The target is an SMI1/KNR4 family (SUKH-1) protein from Chitinophagaceae.

Target sequence: MDKLSQIEWEDKILLPQIYKDFYRRCSRSIPAGLVGTDLRNYYPDLNKGAIELLEDDGAEIFLDSNDFVFMMHQGYMFWYFKADGNPDPIVFGYHENRLEPDNMGCFSNFIKEFL

Starting nanobody, numbered sequentially along the chain: QVQLVESGGGLVQAGDSLRLSCAASGRTSSLKAMAWFRQAPGKEREFVAAIILPAGIAYYADSVRGRFTISKDNAKNTVNLRMNSLKSEDTAIYYCAAATEPPGDGIYNEEFYDYWGQGTQVTVSS

Structure prediction before any mutation:
Amino acid sequence: MDKLSQIEWEDKILLPQIYKDFYRRCSRSIPAGLVGTDLRNYYPDLNKGAIELLEDDGAEIFLDSNDFVFMMHQGYMFWYFKADGNPDPIVFGYHENRLEPDNMGCFSNFIKEFL
Amino acid sequence: QVQLVESGGGLVQAGDSLRLSCAASGRTSSLKAMAWFRQAPGKEREFVAAIILPAGIAYYADSVRGRFTISKDNAKNTVNLRMNSLKSEDTAIYYCAAATEPPGDGIYNEEFYDYWGQGTQVTVSS
Repeated sequence: MDKLSQIEWEDKILLPQIYKDFYRRCSRSIPAGLVGTDLRNYYPDLNKGAIELLEDDGAEIFLDSNDFVFMMHQGYMFWYFKADGNPDPIVFGYHENRLEPDNMGCFSNFIKEFL
Repeated sequence: QVQLVESGGGLVQAGDSLRLSCAASGRTSSLKAMAWFRQAPGKEREFVAAIILPAGIAYYADSVRGRFTISKDNAKNTVNLRMNSLKSEDTAIYYCAAATEPPGDGIYNEEFYDYWGQGTQVTVSS
């Protein structure tokens, strides 16, 4: 079972095709702008780390079962989208001590700088 | 082709907060990263913080992590450095820098940055 199928099965979610394409692209080589950033390619469960950061900050942000964390940077930033069937979901970003997520725009636009 | 202008420096007391801004002008669409470096009297210039554009991935020196926050104004080519819990050792000239290539591992190294501002003085008194 490939890692993407394993993630979908274990988390009971359906990931958008554009995310799957991004995942596969990053498996071949990590873009320079993502050096030092944890991706699902090597860290299959990033939601736990994001929840721990939110708890450490005392943030009242709740990540539910449809919130899919796909990037985490050095323990103080993470990015997620809702895996709710939208083919091009909005990306939200969080930086430690912000206590609120930032809207980063749709996934397709967010990843253009890395491709 | 790119000009960087820092602002927001000044004299503050230990424990205070201060916000520096760096405005970029010219061919700013080519910028892939912006950073802050600082130089205290008698010391080499050192990395403080950087941000990858436009995604906003932030990097910090260990000495400022948790106290300083780098951010980009989405409507402008302006990068801000919010400095909280300032200490006397933060006293330095702060320089804005920008790069046209993603620096990768080199984001911490001043040699990867193509454009530099003239600097703004931050003085923290006890």

Every structure and outcome described here was computed rather than measured.

In the first trial, Ile57Pro/Gly104Phe was predicted to be very harmful. In the starting baseline, Ile57 of CDR2 packed against the target's His73, Trp79 and Phe114, while Gly104 of CDR3 grazed target Ala32. The variant had no reliable binding pose, and the trial could not separate the effects of its changes.

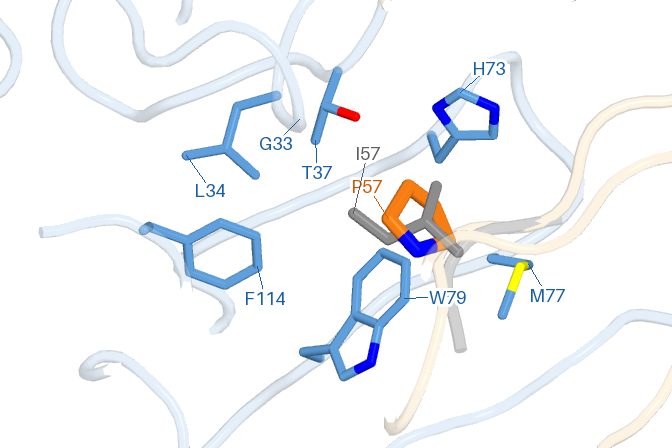
Ile57Pro laid onto the earlier pose near target His73, Trp79 and Phe114, with the old side chain gray, the new one orange and target residues blue. Each close-up shows one of several predicted models, with close polar atoms joined by dashes; the text goes by what most predictions agree on, which may be fewer bonds.

Leu53Trp, in CDR2, was predicted to be harmless. Neither side chain made lasting contact with the target, which probably explains why the larger ring was tolerated. The neighboring Ile52 gained packing against target Gly33, but the baseline was kept.

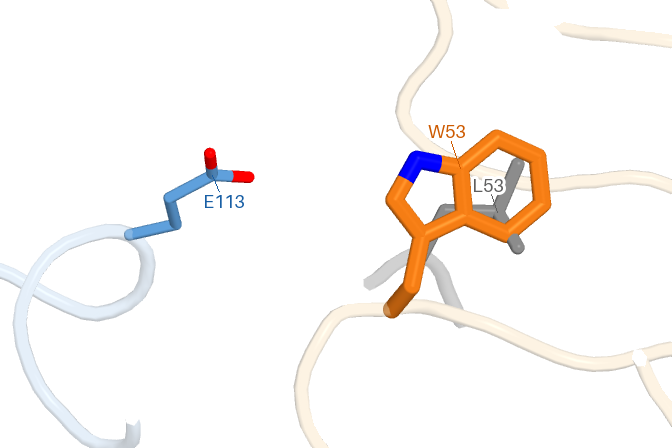
Leu53Trp with target Glu113.

The CDR3 change Pro102Leu was predicted to be helpful and entered the baseline. Proline had only brushed target Ala32, whereas leucine also reached target Glu113. Such light contacts hardly explain the gain, although replacing proline may have let the loop settle more comfortably.

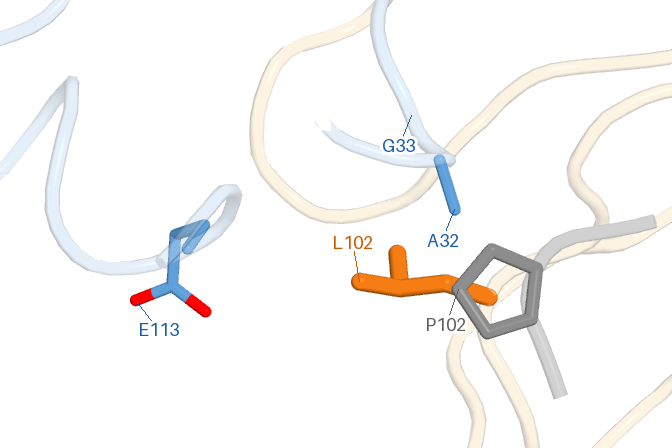
Pro102Leu with target Ala32, Gly33 and Glu113.

For Ile57Trp, the prediction was very harmful. Isoleucine had fitted between His73 and Trp79 on the target's strands and Phe114 on a helix, but tryptophan gave no dependable pose. Its broad, rigid ring was probably too large for this aromatic pocket.

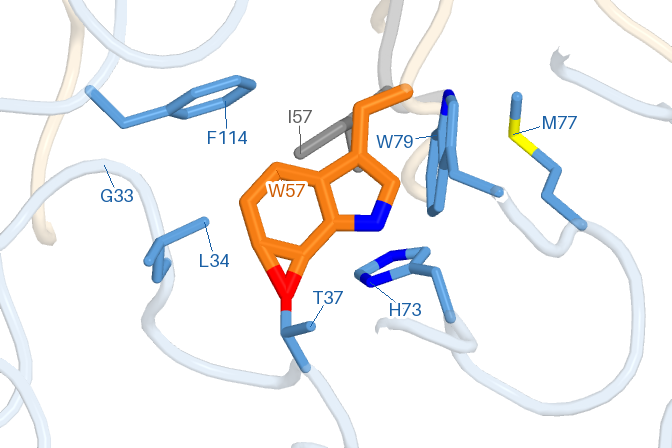
Ile57Trp with target His73, Met77, Trp79 and Phe114.

Pro54Ala/Ala55Gly was predicted to be harmless, leaving the baseline unchanged. In CDR2, Ala54 packed against target Glu113 as proline had. Ala55 had rested on the target's Phe110 and Phe114, whereas glycine only skimmed these rings and target Trp79 and Met104. The methyl group at position 55 thus appeared dispensable, at least alongside Ala54.

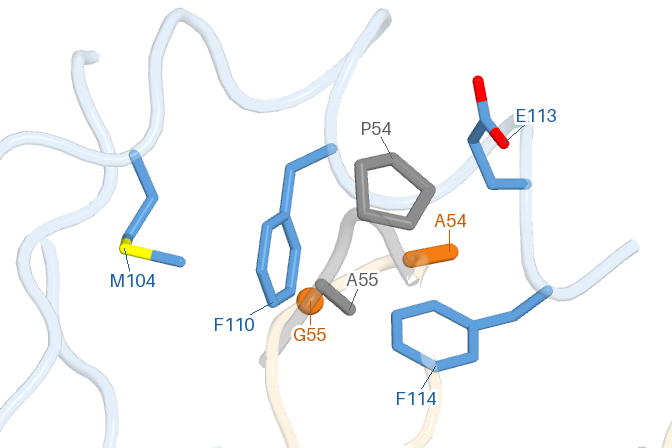
Pro54Ala/Ala55Gly with target Met104, Phe110, Glu113 and Phe114.

The next trial, Ala58Tyr, was predicted to be very harmful. The backbone of this CDR2 alanine had formed hydrogen bonds with target His73 and Tyr76, and with tyrosine the complex could not be placed reliably. A backbone held so close to the target may leave little room for a ring.

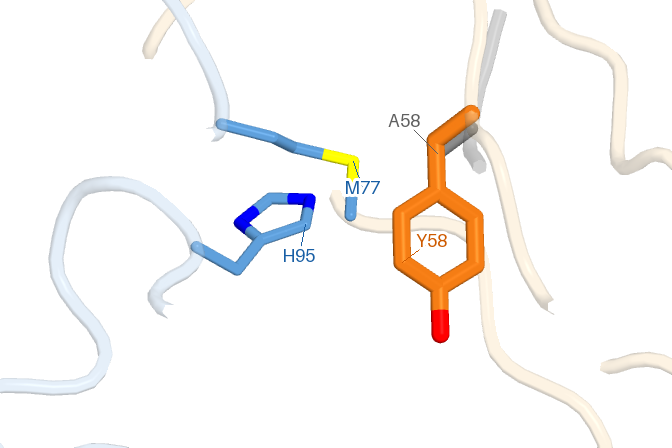
Ala58Tyr with target Met77 and His95.

Ala58Gly was also predicted to be very harmful. It too left the pose uncertain, although glycine can in principle make the same backbone hydrogen bonds. Smallness was therefore insufficient; alanine probably also restrained the backbone in a shape suited to the target's strands.

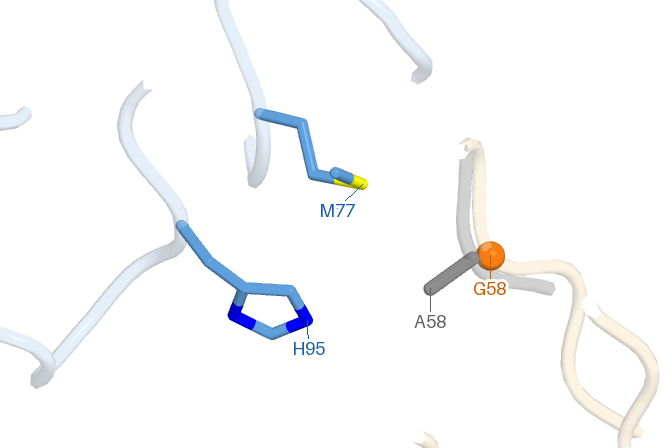
Ala58Gly with target Met77 and His95.

A harmful effect was predicted for Ile57Met. Methionine kept the packing against target Trp79 and Phe114 and reached Leu34 and Thr37, but lost His73. The longer, more flexible chain apparently fitted the pocket less well, despite its new neighbors.

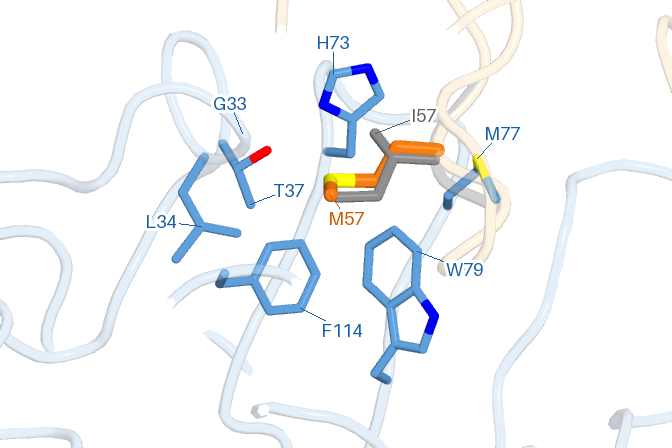
Ile57Met with target Leu34, Thr37, His73, Trp79 and Phe114.

Together, Tyr59Phe/Leu102Val were predicted to be harmful. In CDR2, Phe59 still packed against target His73, but lacked the hydroxyl through which tyrosine had bonded to the backbone of target Val35. In CDR3, Val102 packed more firmly against target Ala32 and no longer reached Glu113. The lost hydrogen bond was a plausible cause, though neither change was tested alone.

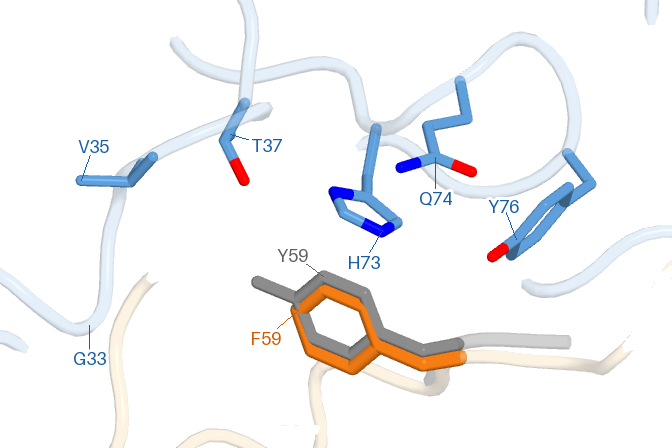
Tyr59Phe with target Val35, His73 and Tyr76.

Shortening the side chain with Ile57Val was predicted to be harmful. Valine packed against the target's His73, Trp79 and Phe114 just as isoleucine had, so the contacts alone did not account for the result. With one carbon fewer, it may have filled the space less snugly.

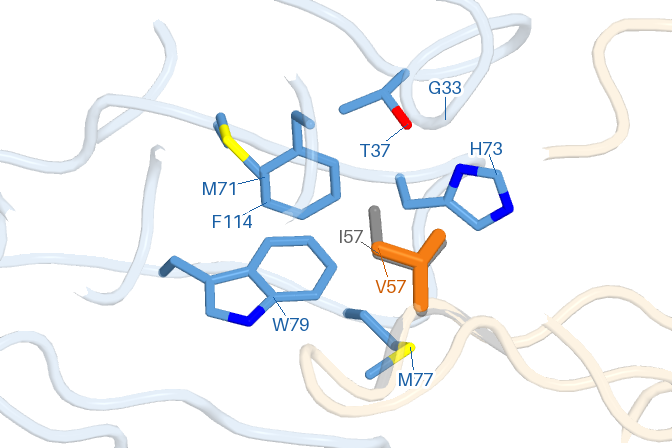
Ile57Val with target Met71, His73, Trp79 and Phe114.

Tyr59Arg was predicted to be very harmful, and no trustworthy pose emerged. Tyrosine had combined a ring against target His73 with a hydrogen bond to the Val35 backbone in a target loop. Arginine can donate hydrogen bonds, but its flexible, charged chain presumably could not reproduce that geometry.

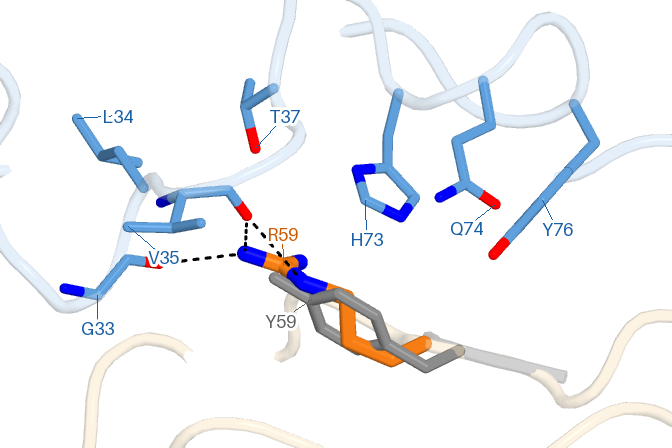
Tyr59Arg with target Val35, Thr37, His73 and Tyr76.

The paired CDR2 changes Gly56Ile/Ile57Leu were predicted to be very harmful. Gly56 had only grazed target Met77, whereas Ile56 packed against target Met104. Leu57 retained the aromatic pocket and added target Leu34, but the binder's Ala55 lost its packing on target Phe110. The added bulk may have displaced the loop, although the responsibility could not be assigned to either change.

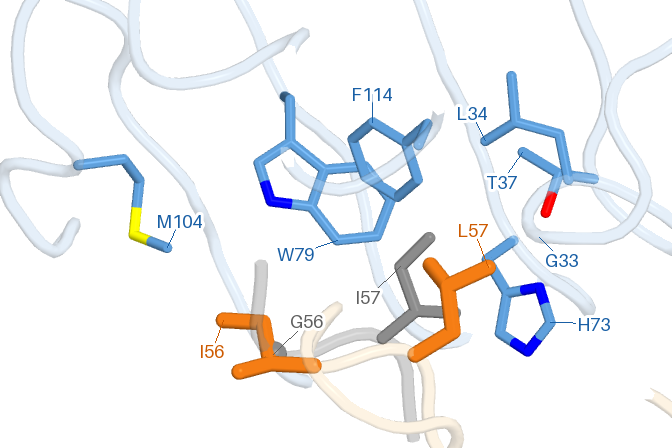
Gly56Ile/Ile57Leu with target Leu34, His73, Trp79, Met104 and Phe114.

On its own, Ile57Pro was predicted to be harmless and was not carried forward. Proline kept the target's His73, Trp79 and Phe114 and added Leu34. Around it, Ala55 traded target Phe110 and Phe114 for Met104, while Ile52 and Leu102 gained packing on Phe114. These adjustments may have compensated for the smaller side chain. The result pointed to Gly104Phe as the problem in the first trial, though the baseline had since acquired Leu102.

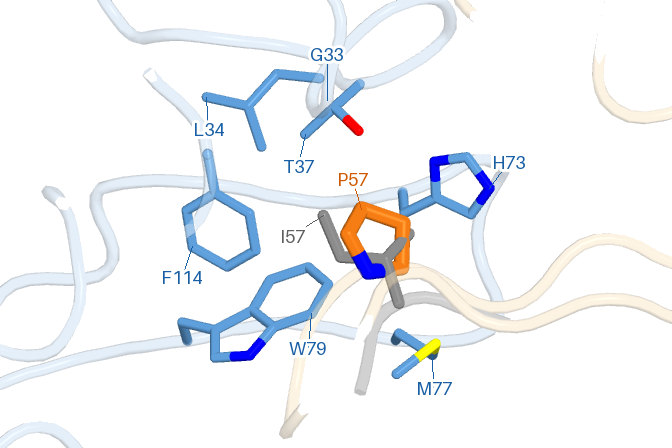
Ile57Pro with target Leu34, His73, Trp79 and Phe114.

Leu53Trp/Pro54Ala was predicted to be helpful, and both changes joined the baseline. Trp53 again had no persistent target contact, while Ala54 kept target Glu113 and added Phe114. Removing the proline may have let CDR2 lie closer to that helix. Each change had appeared earlier in a neutral trial, so the benefit may have depended on the combination.

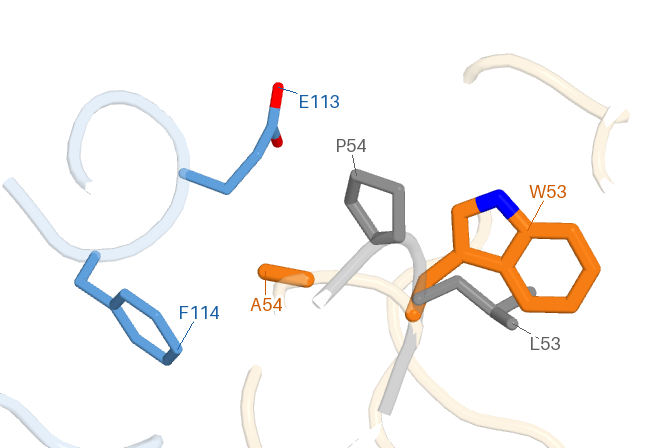
Leu53Trp/Pro54Ala with target Glu113 and Phe114.

Ala55Gly was then predicted to be helpful and was retained. In this baseline, Ala55 packed against target Phe110 and Phe114 and made a backbone hydrogen bond to target Trp79. Glycine gave up the packing, kept that bond and added another to target Glu113, perhaps through its greater backbone freedom. The design differed from the neutral Pro54Ala/Ala55Gly variant only by Trp53, suggesting an indirect role for the tryptophan.

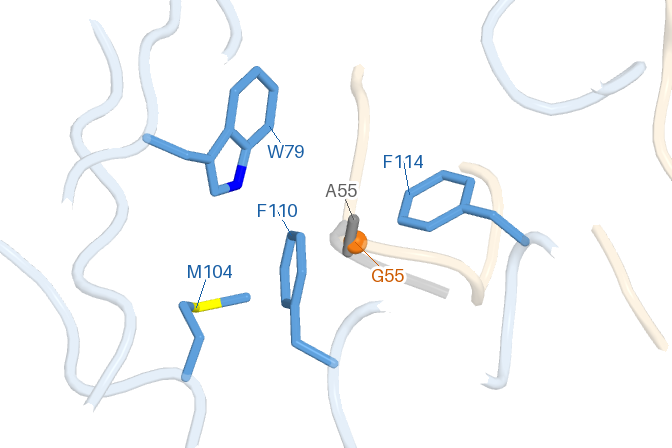
Ala55Gly with target Trp79, Met104, Phe110 and Phe114.

The prediction for Gly56Thr was very harmful. Where glycine had lightly touched target Met77, threonine packed against target Phe110 and Phe114. As in the variant carrying Ile56, new packing accompanied a much poorer outcome, suggesting that this turn of CDR2 needed a conformation that branched side chains resist.

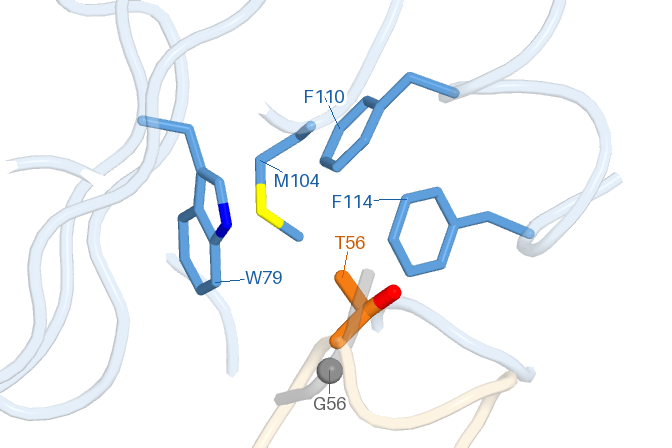
Gly56Thr with target Trp79, Met104, Phe110 and Phe114.

In CDR3, Gly104Leu was predicted to be very harmful. Glycine had skimmed target Ala32 and Val35; leucine packed against Val35 and lost Ala32. Taken with the earlier Phe104 variant, this suggested that a bulky side chain here crowded the target or distorted the loop.

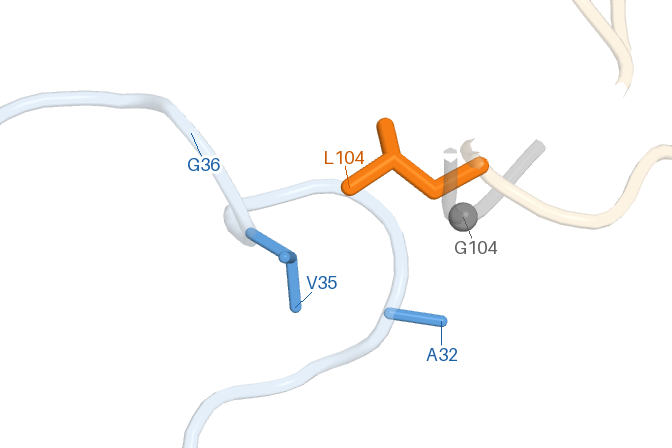
Gly104Leu with target Ala32, Val35 and Gly36.

Leu102His was predicted to be harmful. Histidine made the same glancing contacts as leucine with target Ala32, Gly33 and Glu113, but the binder's Ile52 lost its packing against Gly33. The more polar ring may have disturbed the way CDR3 and CDR2 sat together.

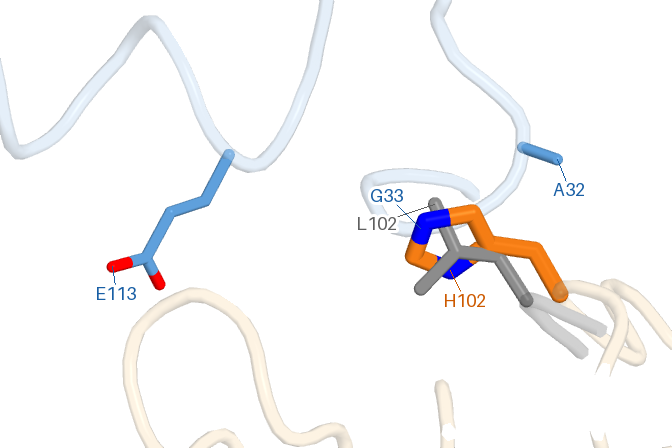
Leu102His with target Ala32, Gly33 and Glu113.

The best design overall carried Leu53Trp/Pro54Ala/Ala55Gly/Pro102Leu. It was predicted to be a large improvement on the starting nanobody, and its modelled interface was confident.

Final sequence: QVQLVESGGGLVQAGDSLRLSCAASGRTSSLKAMAWFRQAPGKEREFVAAIIWAGGIAYYADSVRGRFTISKDNAKNTVNLRMNSLKSEDTAIYYCAAATELPGDGIYNEEFYDYWGQGTQVTVSS

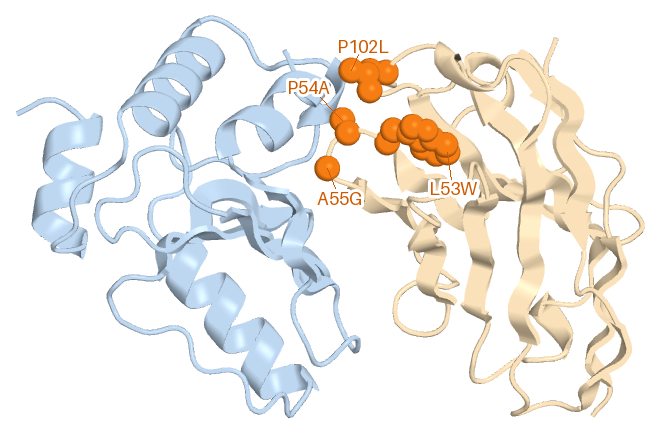
The whole final complex, with the target pale blue, the binder pale orange and the side chains that differ from the start as orange spheres.

For this target, the predictions favor an interface carried mainly by CDR2. At its center they favor a compact hydrophobic residue at position 57 against target His73, Trp79 and Phe114: isoleucine, with proline tolerated, but not valine, methionine or tryptophan. Position 58 is best as alanine, its backbone bonding to target His73 and Tyr76. Position 59 is best as tyrosine, offering a ring to target His73 and a hydroxyl to the Val35 backbone. With Trp53 alongside, small residues at 54 and 55 suit the target helix bearing Glu113 and Phe114, and leucine is preferred at 102.

Other contacts were never varied, so their requirements remain untested. Ile52 packs on target Gly33. In the framework, Tyr60 packs on target Tyr76 and His95 and hydrogen-bonds to the latter, while Arg65 packs on Tyr76 and forms a salt bridge with target Glu96.

The predictions argue against replacing the binder's Gly56 or Gly104 with bulkier residues, even where these add packing, and against tyrosine or glycine at 58, arginine at 59 and histidine at 102.